The target is a DsrE/DsrF-like protein from the Bacteroidota/Chlorobiota group.

Target sequence: MKRATTYLLGVLLISFFVTSLQAQEKDKLQDKEGLFLHITTSYDNPHRLLMPLKMATMMANDKAVLIYMDIEAVKILVKGSKDITHPDFESAHTYIKKLLEMGVEIYACPTCLKVAGFKTEDLMDGIKPANKERFFNFTKGRILSLSY

Starting nanobody, numbered sequentially along the chain: QVQLQESGGGLVQAGGSLRLSCAASGRTKYVNIMGWFRKAPGKEREFVAAIRLYNGRIYYADSVKGRFAFSRDNAKNTVYLQMNSLKPEDTAVYYCVAVRGFFNLDYTDDEDYYWGQGTQVTVSS

Structure prediction before any mutation:
Amino acid sequence: MKRATTYLLGVLLISFFVTSLQAQEKDKLQDKEGLFLHITTSYDNPHRLLMPLKMATMMANDKAVLIYMDIEAVKILVKGSKDITHPDFESAHTYIKKLLEMGVEIYACPTCLKVAGFKTEDLMDGIKPANKERFFNFTKGRILSLSY
Amino acid sequence: QVQLQESGGGLVQAGGSLRLSCAASGRTKYVNIMGWFRKAPGKEREFVAAIRLYNGRIYYADSVKGRFAFSRDNAKNTVYLQMNSLKPEDTAVYYCVAVRGFFNLDYTDDEDYYWGQGTQVTVSS
Repeated sequence: MKRATTYLLGVLLISFFVTSLQAQEKDKLQDKEGLFLHITTSYDNPHRLLMPLKMATMMANDKAVLIYMDIEAVKILVKGSKDITHPDFESAHTYIKKLLEMGVEIYACPTCLKVAGFKTEDLMDGIKPANKERFFNFTKGRILSLSY
Repeated sequence: QVQLQESGGGLVQAGGSLRLSCAASGRTKYVNIMGWFRKAPGKEREFVAAIRLYNGRIYYADSVKGRFAFSRDNAKNTVYLQMNSLKPEDTAVYYCVAVRGFFNLDYTDDEDYYWGQGTQVTVSS
């Protein structure tokens, strides 16, 4: 009985190991579930801004992440904006730079920019005015949407 | 914009080797992926290999894995494709691509995709 059980477990372990080795690196380049992050605050609530930015840096390693910023949040996205810091986080500009380097797309609401007294030309390099088509095609996978 | 300059294509006998180069210039800030596609007559353009620049991870199409080797020169904004054990079915125009934003094989015509003019690789029997 013990020999037959050991042989059966050994066969199962080999089969499981072979199956794991068949996971190909190429399939990880684009077939990712998506995270759509909507952020509405900035200087008036640093924690509500910085937490989703931090989470985006953690998720962007193996998820498609798109960030949409409107209302007060557009103010941190313009050239020359004062940075936002908190002892338990990296700064907002530090997260934004890292996210752009990771290929995360960050969109600003054009209407909200205008309300705040800015034009789309005032956006930091790499930040884009909102593109509705992109909201629906940034990933092939299931999209989780979170609002802050 | 991003400009890509490809080189290294040519004619080679089956079993031979070629090395492709692609140098990126212009507004290369936030280019997060560089890679290679190929287009053979009568076939759709297909993915060959790419790198994610922020972490250096390299991805290969199954058809070239083990024969092609992707590398980069961090100082020169240049990527290379070493193509070994070439087969007639590797015959194609090879295109370098640079991507700002998401990489999606279904949407390679996006404004965030920058393409070289292509370099011909011909593998004779």

All structures and binding outcomes here are computer predictions, not measurements.

Trial 1. Is the D106N variant a stronger binder?

Prediction: No, it is weaker. D106, in the binder's CDR3, rests against target K140 and forms a salt bridge with it. Asparagine has a similar shape but no charge, and the variant finds no reliable pose, suggesting that the charge matters. The starting design remains the running best.

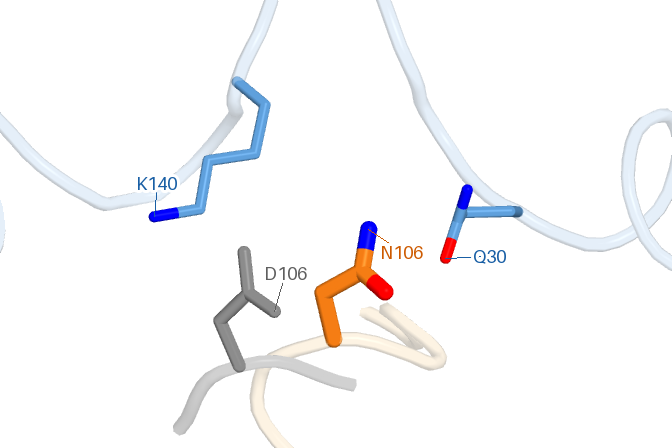
D106N near target Q30 and K140, with the old side chain gray, the new one orange and target residues blue. Dashes in these pictures mark polar contacts in a single prediction; a bond that most other predictions lack is treated as absent in the text.

Trial 2. Would R52Y and R100Y together leave binding unaffected?

Prediction: No, binding would drop sharply. In CDR2, R52 lies against target L29 and hydrogen-bonds to its backbone, while R100 in CDR3 only grazes target D125, G126 and K128. With rigid rings replacing both flexible, positive side chains, no convincing complex emerges. Neither swap can be blamed individually, and both are discarded.

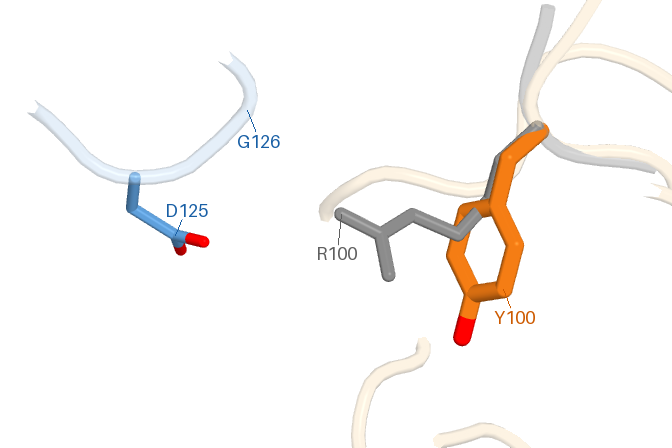
R100Y near target D125 and G126, with the variant overlaid on the earlier pose.

Trial 3. How is F102I expected to compare with the running best?

Prediction: Binding is likely much improved. F102 in CDR3 packs against target A64, V65, L66, E105 and F138. Isoleucine gives up V65 and L66 but keeps the rest, including a backbone hydrogen bond to E105, and binder R27 gains a salt bridge with target D125. A smaller, branched hydrophobic side chain may sit more comfortably against these strands. F102I is carried forward.

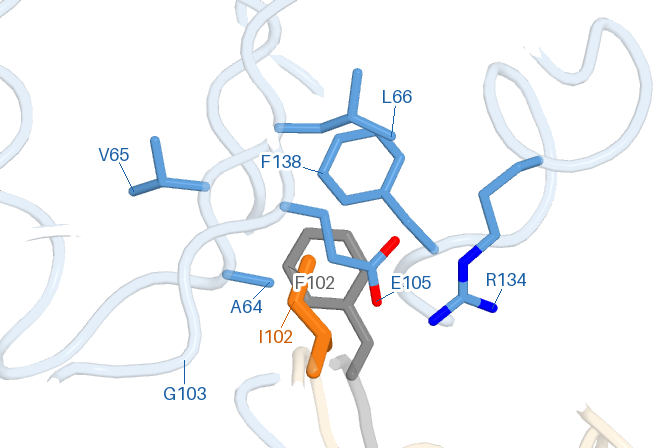
F102I among target A64, V65, L66, E105 and F138.

Trial 4. Does D110S make a stronger binder?

Prediction: Yes, stronger. D110 in CDR3 pairs with target R134 in the starting design, but has no lasting contact in the running best, and neither does serine. Elsewhere, binder I33 comes to rest on target L29. The contacts at 110 do not explain the gain, which may be indirect. D110S is kept.

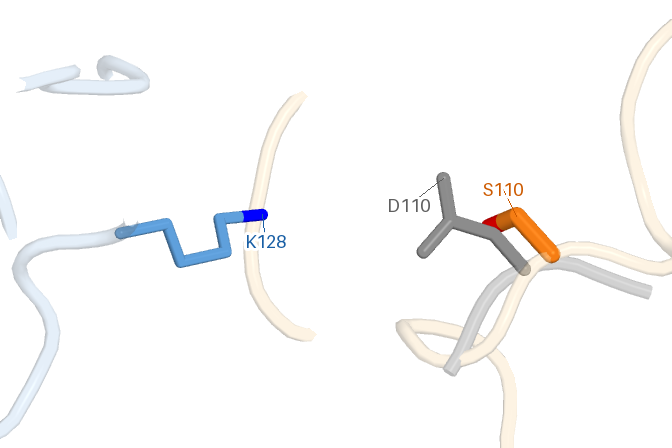
D110S near target K128.

Trial 5. Is it true that I33S with I102F would leave binding unchanged?

Prediction: No, binding would fall steeply. Serine at 33 in CDR1 loses isoleucine's contact with target L29. Phenylalanine at 102 reaches target V65 and V104 but loses A64 and the backbone hydrogen bonds to G103 and R134. Binder F103 also leaves target Q30. Either swap could be responsible, and neither is kept.

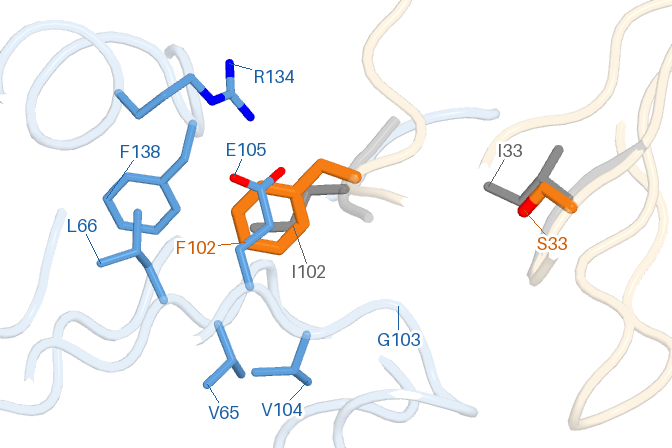
I102F and I33S, with target V65, G103, V104, E105, R134 and F138.

Trial 6. What is the expected effect of R57Y?

Prediction: Binding is likely impaired relative to the running best. R57 in CDR2 forms a salt bridge with target D27, whereas tyrosine finds no stable partner here. Binder I33 also loses target L29, and binder N104 loses its hydrogen bond to the backbone of target N137. In this setting, removing the charge seems to loosen the wider interface. R57 stays.

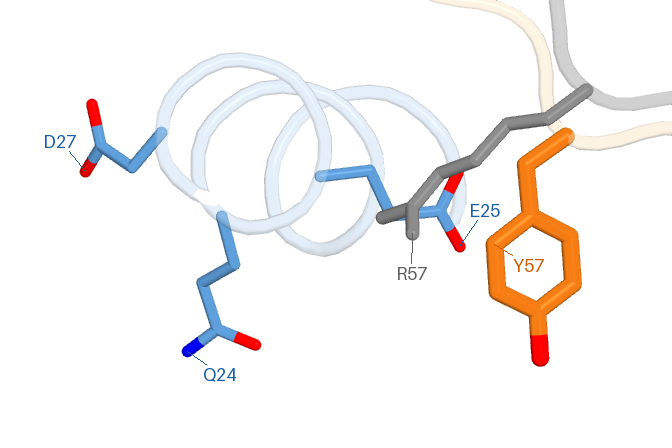
R57Y near target Q24, E25 and D27.

Trial 7. Is the I33E variant a stronger binder?

Prediction: No, it is far weaker, with no dependable pose. The swap replaces a hydrophobic side chain touching target L29 with a charged one. Glutamate is probably costly to bury there, or it may disturb the nanobody's own packing. The running best stands.

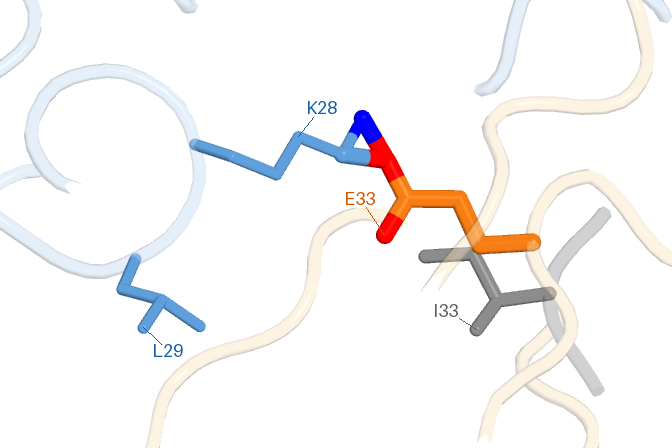
I33E near target K28 and L29.

Trial 8. Would D112P leave binding unaffected?

Prediction: No, binding would drop greatly. D112 in CDR3 forms a salt bridge with target K128, despite lying near the like-charged target E105. Proline removes the charge and constrains the backbone, and either effect could explain why the variant has no clear pose. D112 stays.

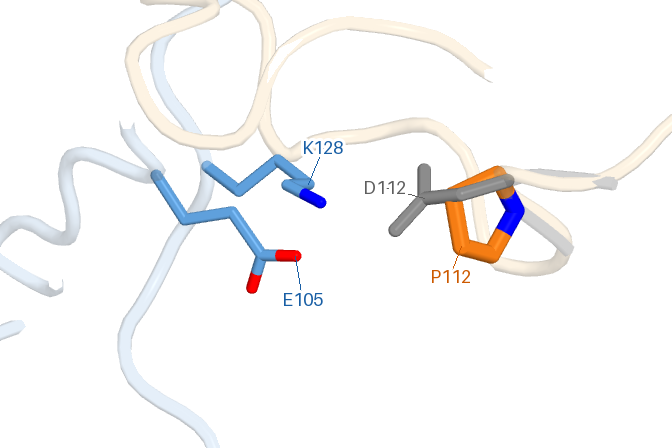
D112P near target E105 and K128, superimposed on the earlier pose.

Trial 9. How should R100K with E111A compare with the running best?

Prediction: Binding is likely improved. R100 by now has a salt bridge with target D125, which lysine does not maintain. Position 111, also in CDR3, makes no persistent contact before or after, and binder R52 moves near the like-charged target K32. These contacts do not account for the gain, and neither swap can take sole credit. Both are carried forward.

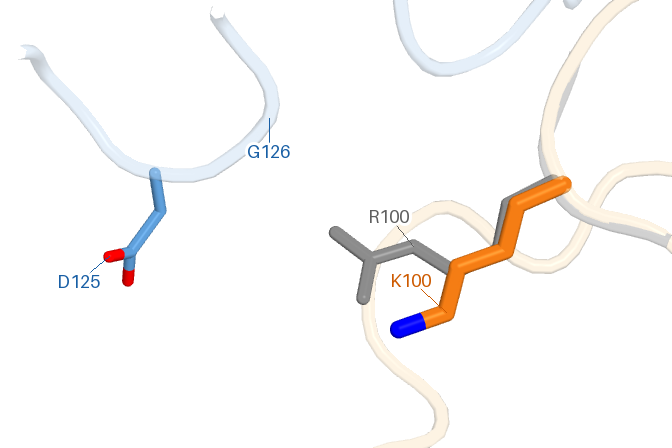
R100K near target D125 and G126.

Trial 10. Does I102F make a stronger binder?

Prediction: No, a much weaker one. The ring keeps isoleucine's contacts and adds target V65, L66 and R134. In CDR2, however, Y54 loses its hydrogen bond to target N61, and R57 leaves target D27 and nears the positive target K28. New contacts from binder K65 to target E25 and binder L105 to target K26 evidently do not compensate. The larger side chain appears to push the rest of the binder out of place, so I102 stays.

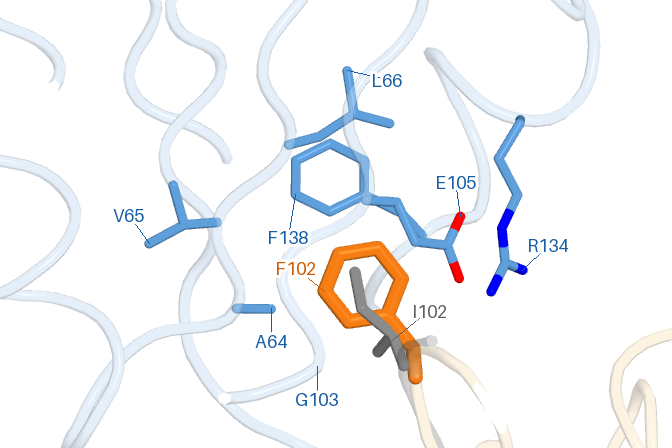
I102F among target A64, V65, L66, E105, R134 and F138.

Trial 11. Is it true that I33T with R57Y would leave binding unchanged?

Prediction: No, binding would rise. I33 only brushes target L29 at this stage, and threonine makes no regular contact. Y57 trades arginine's salt bridge with target D27 for packing and a hydrogen bond with target E25.

The pose shifts too. Binder R52 hydrogen-bonds to the backbone of target M102, and binder F103 and N104 engage target K32. Binder Y59 leaves target D27, L105 loses its backbone bond to target Q30, and D106 loses its salt bridge with target K140. Since R57Y alone fares worse in trial 6, its effect seems to depend on the surrounding sequence. Both swaps are kept.

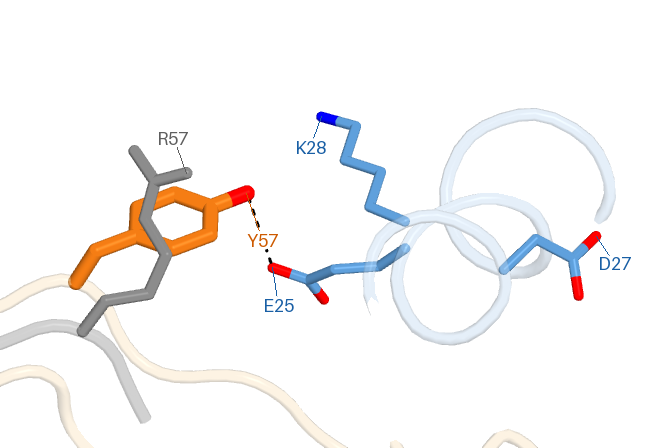
R57Y near target E25, D27 and K28.

Trial 12. What outcome is expected for I102F with D106N?

Prediction: Binding is likely severely impaired, and no credible pose is found. In the running best, I102 packs against target A64, E105 and F138, with backbone bonds to G103 and E105. Binder D106 touches target K140 and hydrogen-bonds to the backbones of target D31 and K140. Each swap has already fared poorly alone, so both may contribute. Neither is kept.

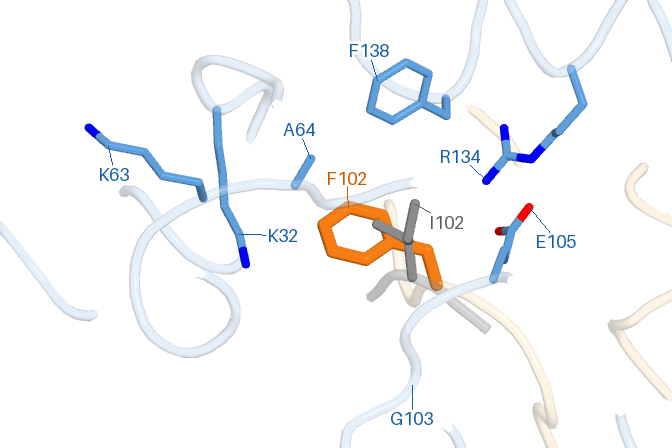
I102F near target A64, G103, E105 and F138.

Trial 13. Is the Y54L variant a stronger binder?

Prediction: No, it is far weaker. Y54 in CDR2 hydrogen-bonds to target N61 and lies against target M102. Leucine is hydrophobic but lacks both the hydroxyl and the flat ring, and the variant has no well-defined pose. This spot probably needs polar bonding as well as packing. Y54 stays.

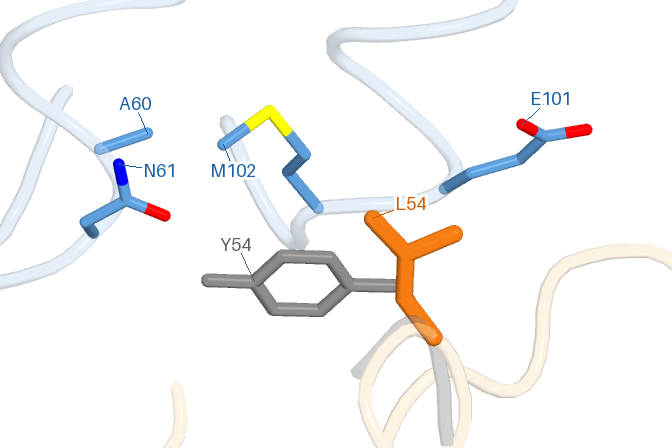
Y54L near target N61 and M102, placed on the earlier pose.

Trial 14. Would N104M leave binding unaffected?

Prediction: No, binding would drop. N104 in CDR3 touches target K32 and hydrogen-bonds to the backbone of target F138. Methionine packs against target D31, K32 and T139 but loses that bond, and binder D106 loses its bond to the backbone of target K140. Extra packing seems a poor exchange for these hydrogen bonds, and N104 stays.

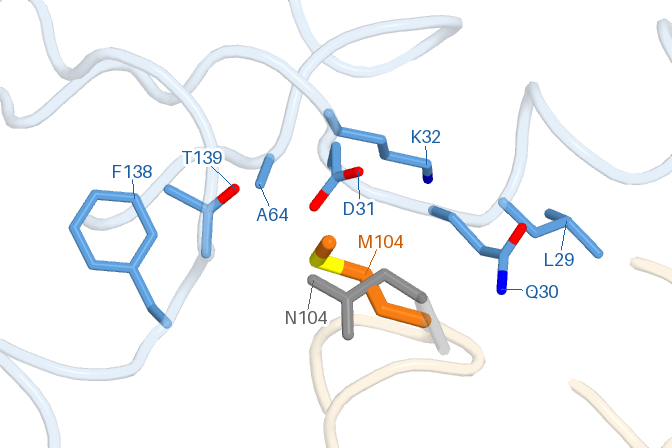
N104M near target D31, K32, F138 and T139.

Trial 15. How is N32L expected to fare against the running best?

Prediction: Binding is likely much impaired. N32 in CDR1 nestles against target M102 and G103, where a helix ends. Leucine yields no trustworthy pose, perhaps because a bulkier, nonpolar group fits poorly against exposed backbone. The swap is dropped.

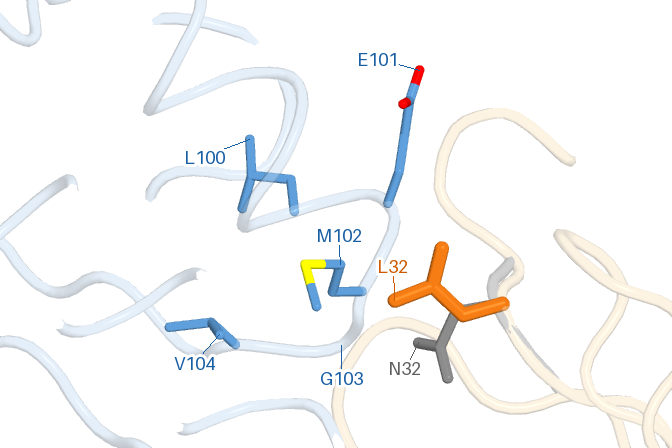
N32L near target M102 and G103, overlaid on the earlier pose.

Trial 16. Does Y57R make a stronger binder?

Prediction: No, it binds about as well. Arginine loses tyrosine's contacts with target E25 and sits near the positive target K28, at little apparent cost. This suggests that the gain in trial 11 owes more to T33 than to Y57, although T33 has no contact to explain it. The running best keeps Y57.

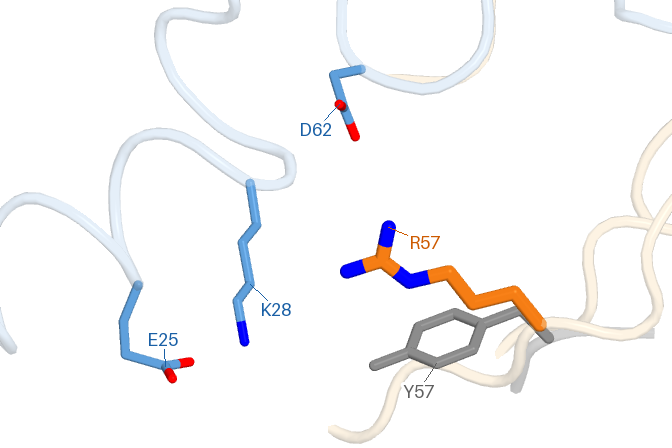
Y57R near target E25 and K28.

Trial 17. Is it true that F103Y with Y107F would leave binding unchanged?

Prediction: No, binding would fall sharply. In CDR3, F103 packs against target L29 and makes a backbone bond to target K32, while Y107 lies along target N137, T139 and K140. One swap adds a hydroxyl near a hydrophobic contact, and the other removes one from polar surroundings. Either might explain the lack of a settled pose, and neither is kept.

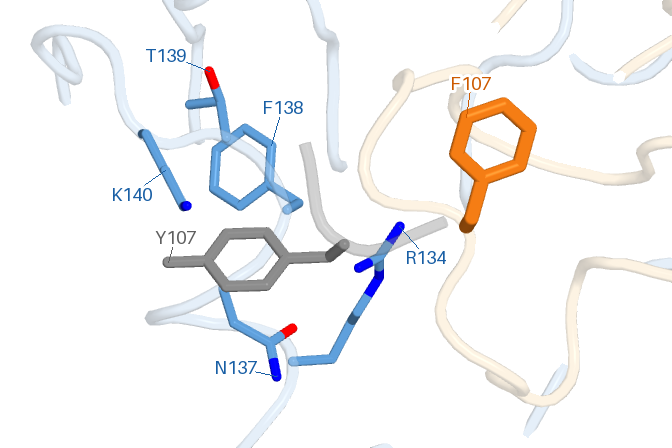
Y107F near target N137, T139 and K140, superimposed on the earlier pose.

The best design overall is the one from trial 11, carrying I33T, R57Y, R100K, F102I, D110S and E111A. It has a confidently modelled interface and is predicted to bind far better than the starting nanobody.

Final sequence: QVQLQESGGGLVQAGGSLRLSCAASGRTKYVNTMGWFRKAPGKEREFVAAIRLYNGYIYYADSVKGRFAFSRDNAKNTVYLQMNSLKPEDTAVYYCVAVKGIFNLDYTDSADYYWGQGTQVTVSS

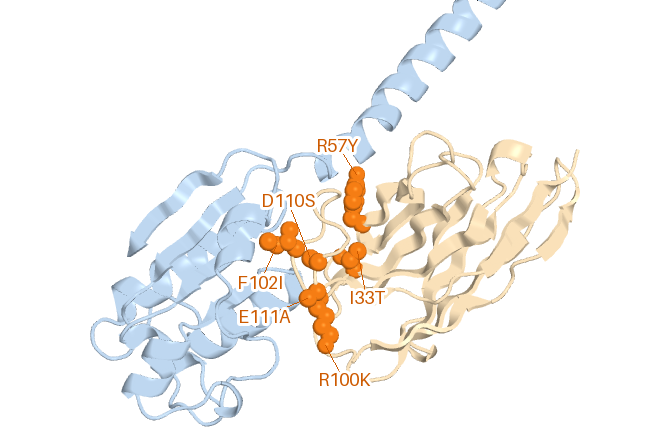
The final complex, with the target pale blue, the binder pale orange and side chains that differ from the start as orange spheres.

Against this target, the predictions favor an interface built around CDR3. The clearest preference is at binder position 102, where compact isoleucine suits target A64, E105 and F138 better than phenylalanine does. Nearby, they favor asparagine at 104 to bond with the target backbone, aspartate at 106 beside target K140, and aspartate at 112 for target K128. They also support keeping F103 against target L29 and Y107 along target N137 to K140, though these are tested only together.

Outside CDR3, the predictions favor tyrosine at 54 for target N61 and M102, and small, polar asparagine at 32 against target M102 and G103. Position 33 accepts isoleucine or threonine, with threonine apparently preferred, and once T33 is present, 57 takes tyrosine or arginine. Small, neutral side chains are accepted at 110 and 111, which make no steady contact in the final design.

The changes to avoid, on these predictions, are phenylalanine at 102, glutamate at 33, proline at 112, loss of the charge at 106, and aliphatic replacements for the polar side chains at 32, 54 and 104. Touching more of the target is not enough, especially when it costs hydrogen bonds elsewhere.